# Minibinder variants against a RusA endodeoxyribonuclease

The starting design is a 72-residue minibinder that lays its third strand alongside a strand of its target, a RusA family crossover junction endodeoxyribonuclease from Cyanophyceae. None of these binders has been made or assayed, so all structures and binding effects are predictions.

Target sequence: MLPFDFVIIGRPVPHRAKDKKALKLWRGHVAATARARWGDRPPLTTKLFLQITHFYDQPVGQPDPDLDSERTIKPVLDALNGVIYQDDYQIAELDTRRRNLNGSFRVKGISVALAEGFCQGDEFLHVKVDCLRHPDSLL

Starting design: GSSVVAILLESKKGLVRMFIFDLKKGDLYYKSASTEEEAREFLKEMKEKLPELDEEGLMEEFKEKMEEYKKQ

Computed backbone of the complex, before any changes:
Amino acid sequence: MLPFDFVIIGRPVPHRAKDKKALKLWRGHVAATARARWGDRPPLTTKLFLQITHFYDQPVGQPDPDLDSERTIKPVLDALNGVIYQDDYQIAELDTRRRNLNGSFRVKGISVALAEGFCQGDEFLHVKVDCLRHPDSLL
Amino acid sequence: GSSVVAILLESKKGLVRMFIFDLKKGDLYYKSASTEEEAREFLKEMKEKLPELDEEGLMEEFKEKMEEYKKQ
């Protein structure tokens, strides 16, 4: 049933990181988290809209993380293949955002999963999987 | 009626994370605050948007969490 959302606790490891072991562990963590929340349902086969928000923890006085959002997101999308959807080619629309946990912001439409993520106290990703917003129209 | 839920959590490095949930709209307003001035400004702004907010009670809670930190 869509929409479906969940959170992944931890700091993402970017695509092409030098530490290949850390990247493998991160992908495994993402997949295990998704499997626990998805349960026994088969992977989705339709075109999808995904929304991913990185709630990062940047110390006061430090510059924003140097990580490209695309490089940070790709390992997550890859790890969900065969779990929530068959292939990330199914993602027809992707919306990515970043918010610093040491700042301030507003969240519209808070979910239980997102609220639980905030209560963990560490940085995390929030992933929402939904039907396409405008399946027959680009406008 | 609408309801407002506020949660204050200690975070790493002596910050207090302030969560104001507007349950009627389903919104979250979030502030990480390290001083009474920051907390007061945020709560004053939130009280204007959400008149049901217990601004004074939340300021007392913020001060208590900051005092606990200083005693460690």
């Amino acid at each position: 049933m869509l929409p479906f959302d969940f959170v992944i606790i931890g700091r993402p490891v970017p695509h092409r990181a030098k530490d290949k072991k850390a990247l493998k562990l991160w992908r495994g963590h993402v997949a295990a988290t998704a499997r626990a929340r998805w349960g026994d349902r088969p992977p989705l086969t339709t075109k999808l809209f995904l929304q991913i928000t990185h709630f990062y923890d940047q110390p006061v006085g430090q510059p924003d993380p140097d990580l490209d959002s695309e490089r940070t997101i790709k390992p997550v999308l890859d790890a969900l293949n065969g779990v929530i959807y068959q292939d990330d080619y199914q993602i027809a629309e992707l919306d990515t955002r970043r918010r610093n946990l040491n700042g301030s912001f507003r969240v519209k439409g808070i979910s239980v999963a997102l609220a639980e993520g905030f209560c963990q106290g560490d940085e995390f990703l929030h992933v929402k999987v939904d039907c396409l917003r405008h399946p027959d129209s680009l406008l | 009626g609408s309801s407002v839920v506020a949660i204050l959590l200690e975070s790493k490095k002596g910050l207090v994370r302030m969560f104001i949930f507007d349950l009627k709209k389903g919104d979250l307003y979030y502030k990480s605050a390290s001083t009474e001035e920051e907390a007061r400004e945020f709560l004053k702004e939130m009280k204007e948007k959400l008149p049901e907010l217990d601004e004074e009670g939340l300021m007392e809670e913020f001060k208590e969490k900051m005092e606990e930190y200083k005693k460690q």

Binder residues G26, L28, Y30 and S32 form backbone hydrogen bonds with the target between G103 and I110, and binder D27 makes a salt bridge with target R106. From the binder's second strand, R17, F19 and F21 reach target D57, F118 and I110, respectively. Each variant carries mutations in the binder and is compared with the template, the best design so far.

1. Problem: What does the loop mutation S3L do? Solution: It is predicted to be tolerated, and the template stays. Neither side chain has a lasting contact with the target. A salt bridge from binder K12 to target D122 disappears at no evident cost.

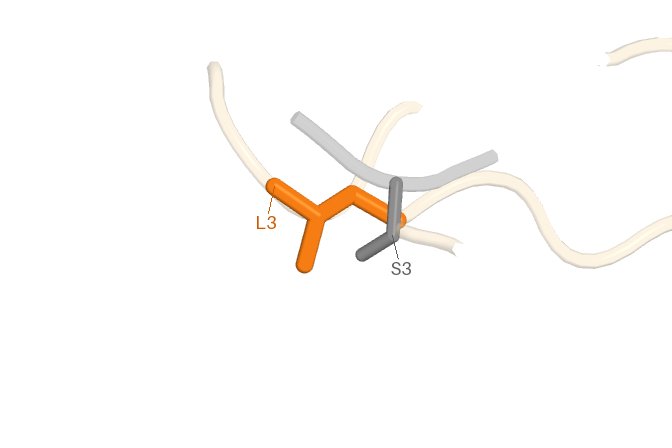
S3L is shown with the old side chain gray and the new one orange; target residues, blue in other close-ups, are too distant to appear. These views use one predicted model apiece and draw its polar contacts as dashes; the text follows the consensus of the predictions, so the two can differ.

2. Problem: How does L28E, in strand 3, fare? Solution: This variant is a far poorer predicted binder, with no reliable placement on the target. Leucine nestles among target V107, I110 and F118, a nonpolar patch where burying a charge is probably costly.

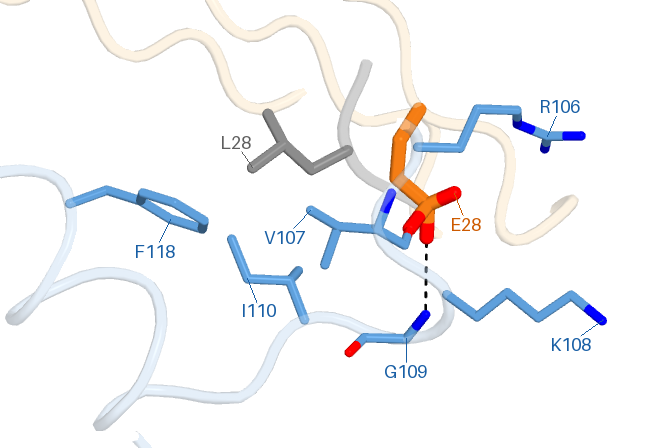
L28E is shown with target R106 through I110 and F118.

3. Problem: What follows from D27W, in strand 3? Solution: The variant outperforms in silico and becomes the template. Tryptophan gives up the salt bridge to target R106 and lies across R106, V107 and K108, suggesting that covering these side chains is worth more than pairing charges. Binder K25 also exchanges its proximity to target R106 for a backbone hydrogen bond to K108.

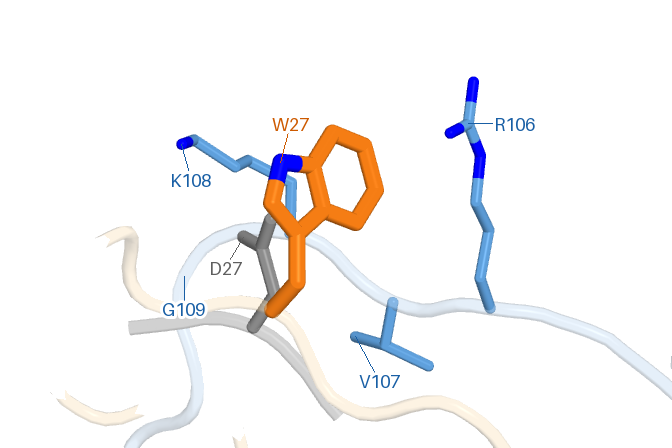
D27W appears beside target R106 through G109.

4. Problem: What is the effect of S32Q, further along strand 3? Solution: The predicted effect is negative. Serine rests against target N102 and forms a backbone hydrogen bond with G103. Glutamine hydrogen-bonds to N102 but loses that backbone link, perhaps because its length disturbs the strand pairing.

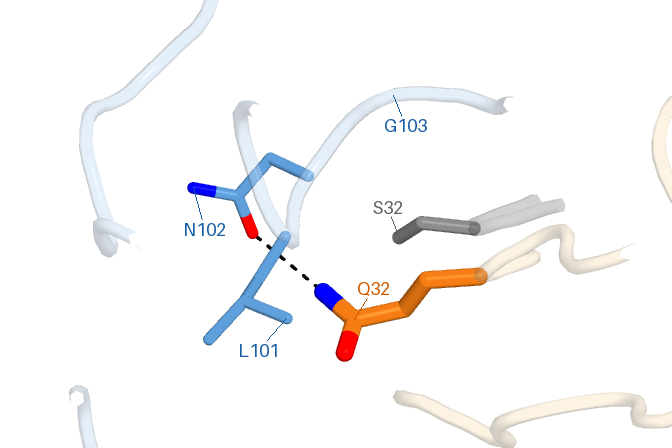
S32Q is shown with target L101, N102 and G103.

5. Problem: How does R17Y, in strand 2, compare? Solution: It is predicted to be severely damaging, and no dependable complex emerges. Arginine forms a salt bridge with target D57, leans on L101 and hydrogen-bonds to the G121 backbone. A rigid, neutral ring presumably cannot supply that combination.

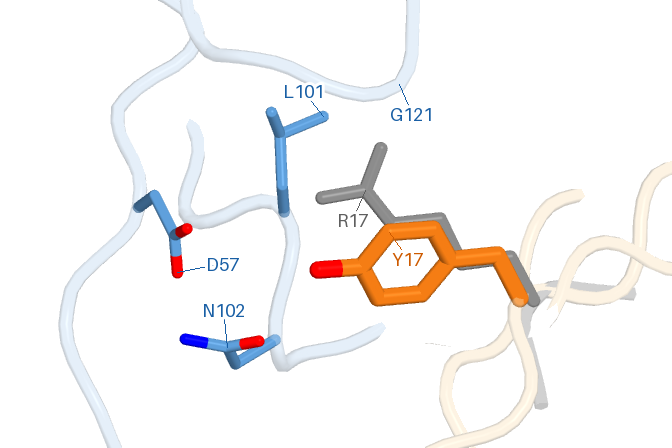
R17Y is drawn with target D57, L101, N102 and G121.

6. Problem: What happens when strand 3 takes both W27T and L28I? Solution: The variant is predicted to bind more weakly. Threonine touches only target R106. Isoleucine keeps the backbone bond to target V107 and the contact with I110, but trades packing against V107 and F118 for L114. Either mutation, or both, could be responsible.

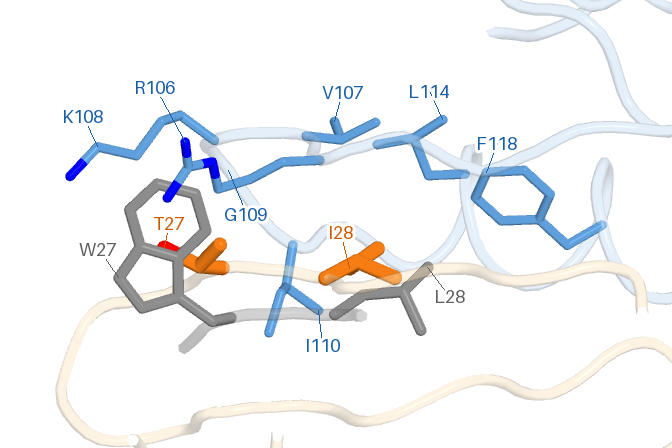
W27T and L28I appear with target R106 through I110, L114 and F118.

7. Problem: What does S32A do in strand 3? Solution: It gives a better predicted binder and is carried forward. Like serine, alanine touches target N102 and keeps the backbone bond to G103, so the contacts do not explain the gain. Together with S32Q, this suggests a site suited to a small side chain with no need for a polar group.

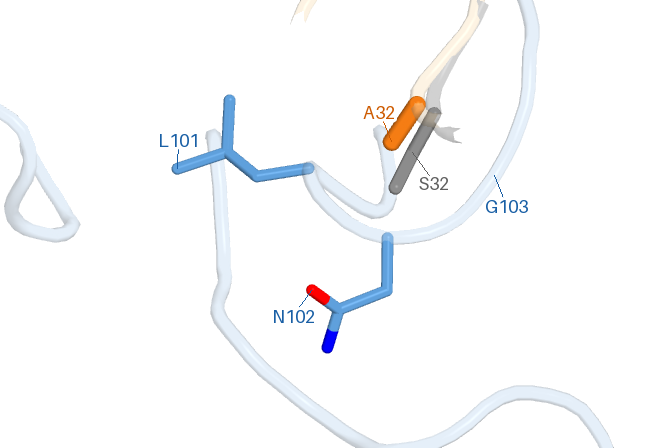
S32A sits beside target L101, N102 and G103.

8. Problem: How does the reversion W27D fare in this template? Solution: It underperforms in silico. Aspartate regains the salt bridge to target R106 and hydrogen-bonds to the G109 backbone, while binder Y29 bonds to R106. These polar contacts apparently fail to replace the broad surface of tryptophan, possibly because water competes for them.

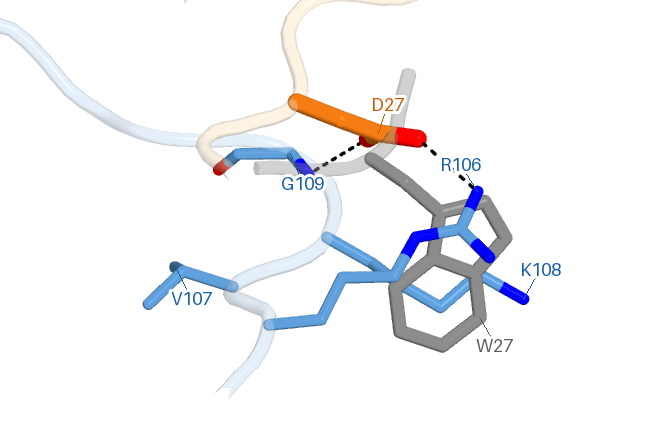
W27D is shown with target R106 through G109.

9. Problem: What comes of F21M, in strand 2? Solution: Predicted binding is essentially unchanged, and the template keeps phenylalanine. Both side chains lie against target I110, so this hydrophobic contact does not seem to require a ring.

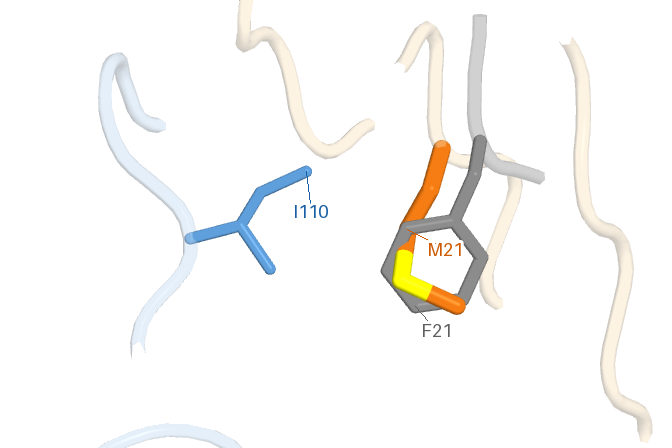
F21M appears next to target I110.

10. Problem: What is the effect of F19E, in strand 2? Solution: The mutation is predicted to be advantageous and joins the template. Glutamate still touches target F118, presumably through its methylene groups. Elsewhere, binder K13 meets target P59, binder F21 reaches target A115, and binder R17 recovers its salt bridge to target D57, although binder W27 loses target V107. The benefit may therefore come from a small shift in how the binder sits.

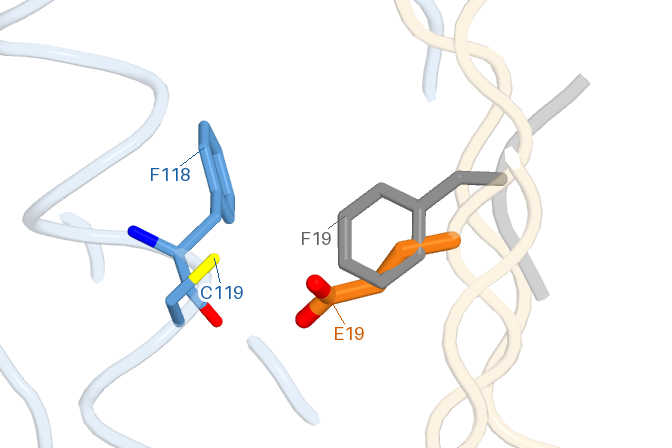
F19E is drawn with target F118 and C119.

11. Problem: How does Y29R, in strand 3, compare? Solution: The predicted effect is strongly negative. Tyrosine lies against target R106. Arginine does too, but brings positive charges together, and binder W27 loses its own contact with R106. Repulsion is the likely cause.

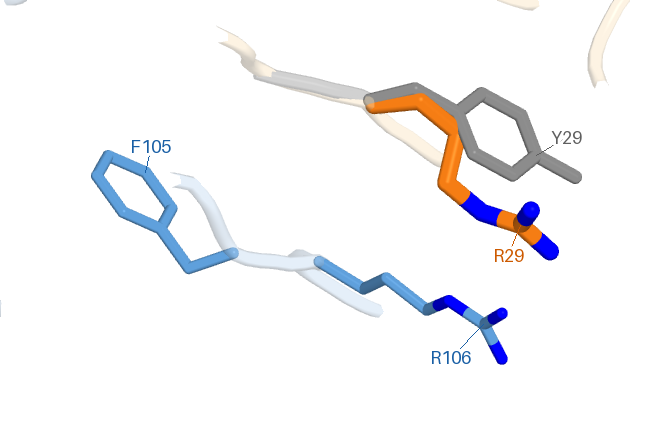
Y29R is shown with target F105 and R106.

12. Problem: What follows from L9A, in strand 1? Solution: The variant is predicted to bind far more weakly. Leucine reaches target C119, whereas alanine has no persistent target contact. The shorter side chain may leave a cavity at the interface or loosen the binder's own fold.

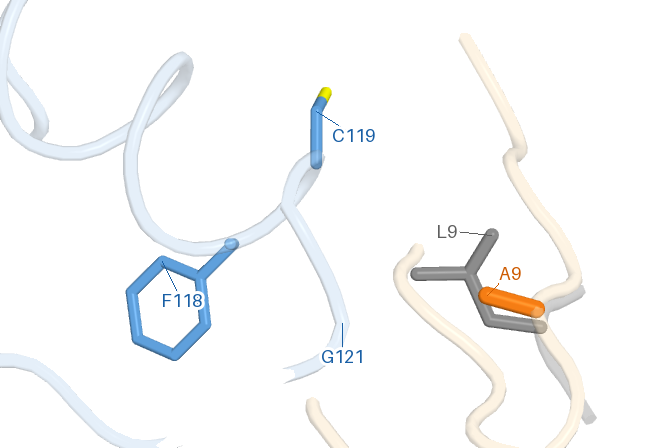
L9A appears with target F118, C119 and G121.

13. Problem: What does S11N do in strand 1? Solution: The predicted effect is neutral, so serine stays. Serine only grazes target N102, while asparagine hydrogen-bonds to it. Binder K13 meanwhile loses target P59, which may cancel any benefit.

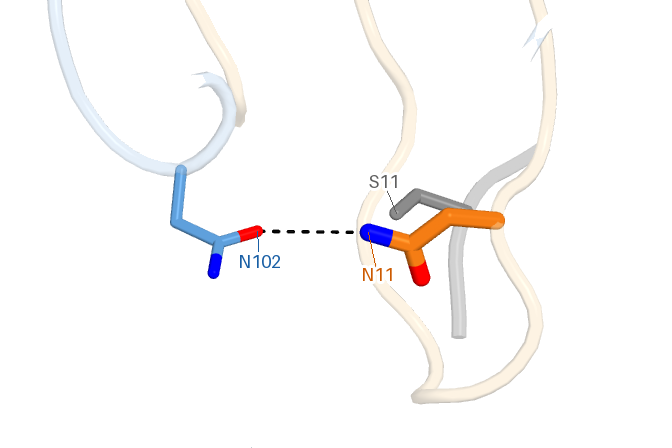
S11N sits beside target N102.

14. Problem: How do K13Y, in a loop, and W27D, in strand 3, fare together? Solution: The pair is predicted to be tolerated, and the template is unchanged. Lysine touches only target P59, whereas tyrosine spreads over D57, Q58, P59 and N102. Aspartate again pairs with target R106. Since W27D alone is unfavorable in variant 8, tyrosine may be offsetting it, though K13Y is not isolated here.

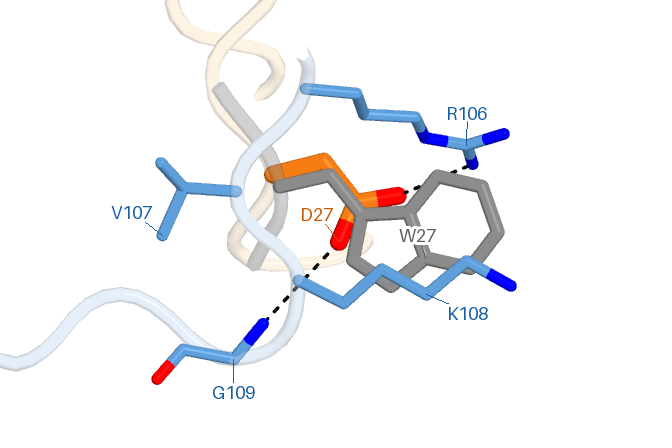
The W27D mutation of this pair is shown with target R106 through G109.

15. Problem: What comes of R17I, in strand 2? Solution: The variant underperforms by a wide margin in silico. Isoleucine merely brushes target L101, losing the salt bridge to D57 and the hydrogen bond to the G121 backbone. As with R17Y, the reach and charged tip of arginine seem to be missed.

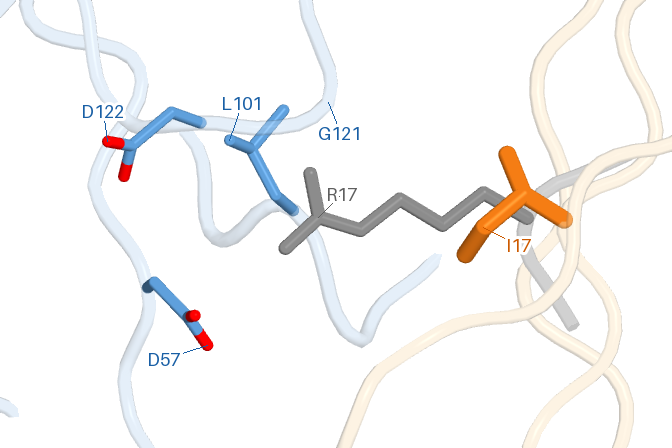
R17I is drawn with target D57, L101, G121 and D122.

16. Problem: What happens with G26M, at the start of strand 3? Solution: The result is a much poorer predicted binder that cannot be placed with confidence. Glycine makes backbone hydrogen bonds with target G109 and I110. A side chain may obstruct this close approach or disfavor the backbone shape it needs.

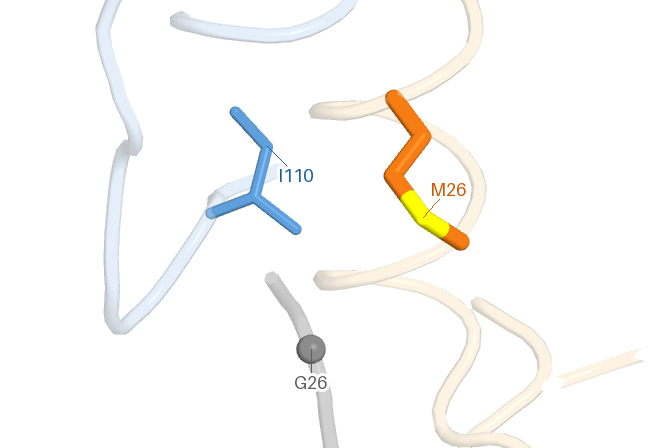
G26M is overlaid on the template's pose, beside target I110.

17. Problem: What is the effect of K49E, in helix 1? Solution: The variant is about level in silico and is not carried forward. Lysine sits near the like charge of target R106, and glutamate turns this into a salt bridge. However, binder W27 loses contact with R106, so one interaction may simply replace another.

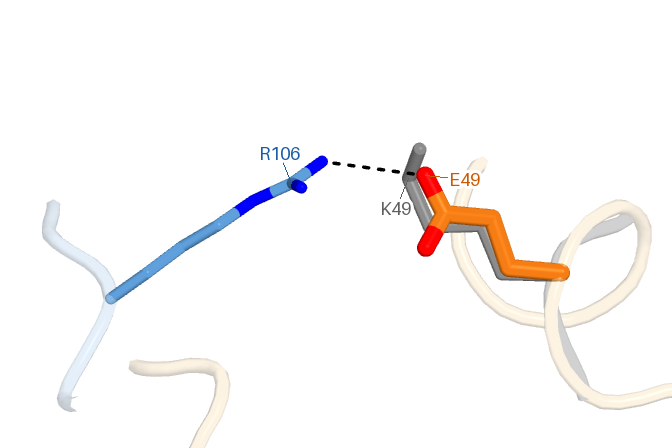
K49E appears next to target R106.

18. Problem: How does the loop mutation K13Y fare alongside Y69I, in helix 2? Solution: This variant is predicted to bind more tightly and becomes the template. Y13 extends the loop's contact from target P59 to D57 and Q58 as well, and binder S11 gains a hydrogen bond to target N102. Position 69 has no lasting target contact before or after. Y13 is the likelier contributor, in keeping with variant 14, but neither mutation is examined alone.

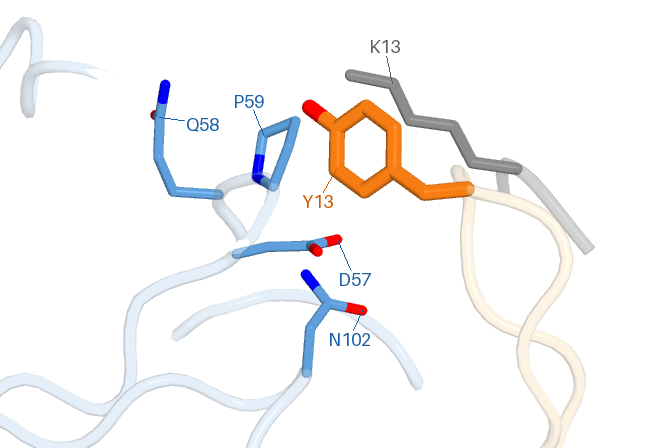
K13Y is shown with target D57, Q58, P59 and N102.

The best design overall is variant 18, which carries K13Y, F19E, D27W, S32A and Y69I. It is a far better predicted binder than the starting design, and its interface is modelled with confidence.

Final design: GSSVVAILLESKYGLVRMEIFDLKKGWLYYKAASTEEEAREFLKEMKEKLPELDEEGLMEEFKEKMEEIKKQ

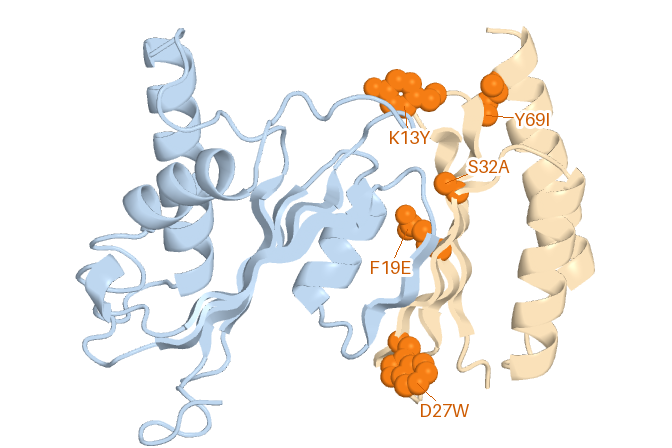
The final complex has the target in pale blue and the binder in pale orange, with orange spheres for side chains that differ from the start.

The predictions favor a binder whose third strand pairs with target G103 through I110, using the backbone at positions 26, 28, 30 and 32. Small residues suit the ends of this stretch, with glycine at 26 and alanine at 32. Between them, the favored side chains are tryptophan at 27 over target R106 and K108, leucine at 28 among target V107, I110 and F118, and tyrosine at 29 against target R106. Binder Y30 contacts target L101, F105 and F118 but is never varied.

Beyond that strand, the predictions favor leucine at binder position 9, arginine at 17 and glutamate over phenylalanine at 19. Either phenylalanine or methionine serves at 21, and tyrosine at 13 probably helps by covering target D57 through P59. They argue against bulk at 26 or 32, a negative charge at 28, a positive charge at 29, truncation at 9 and neutral replacements at 17. An added salt bridge or hydrogen bond does not by itself ensure tighter predicted binding to this target.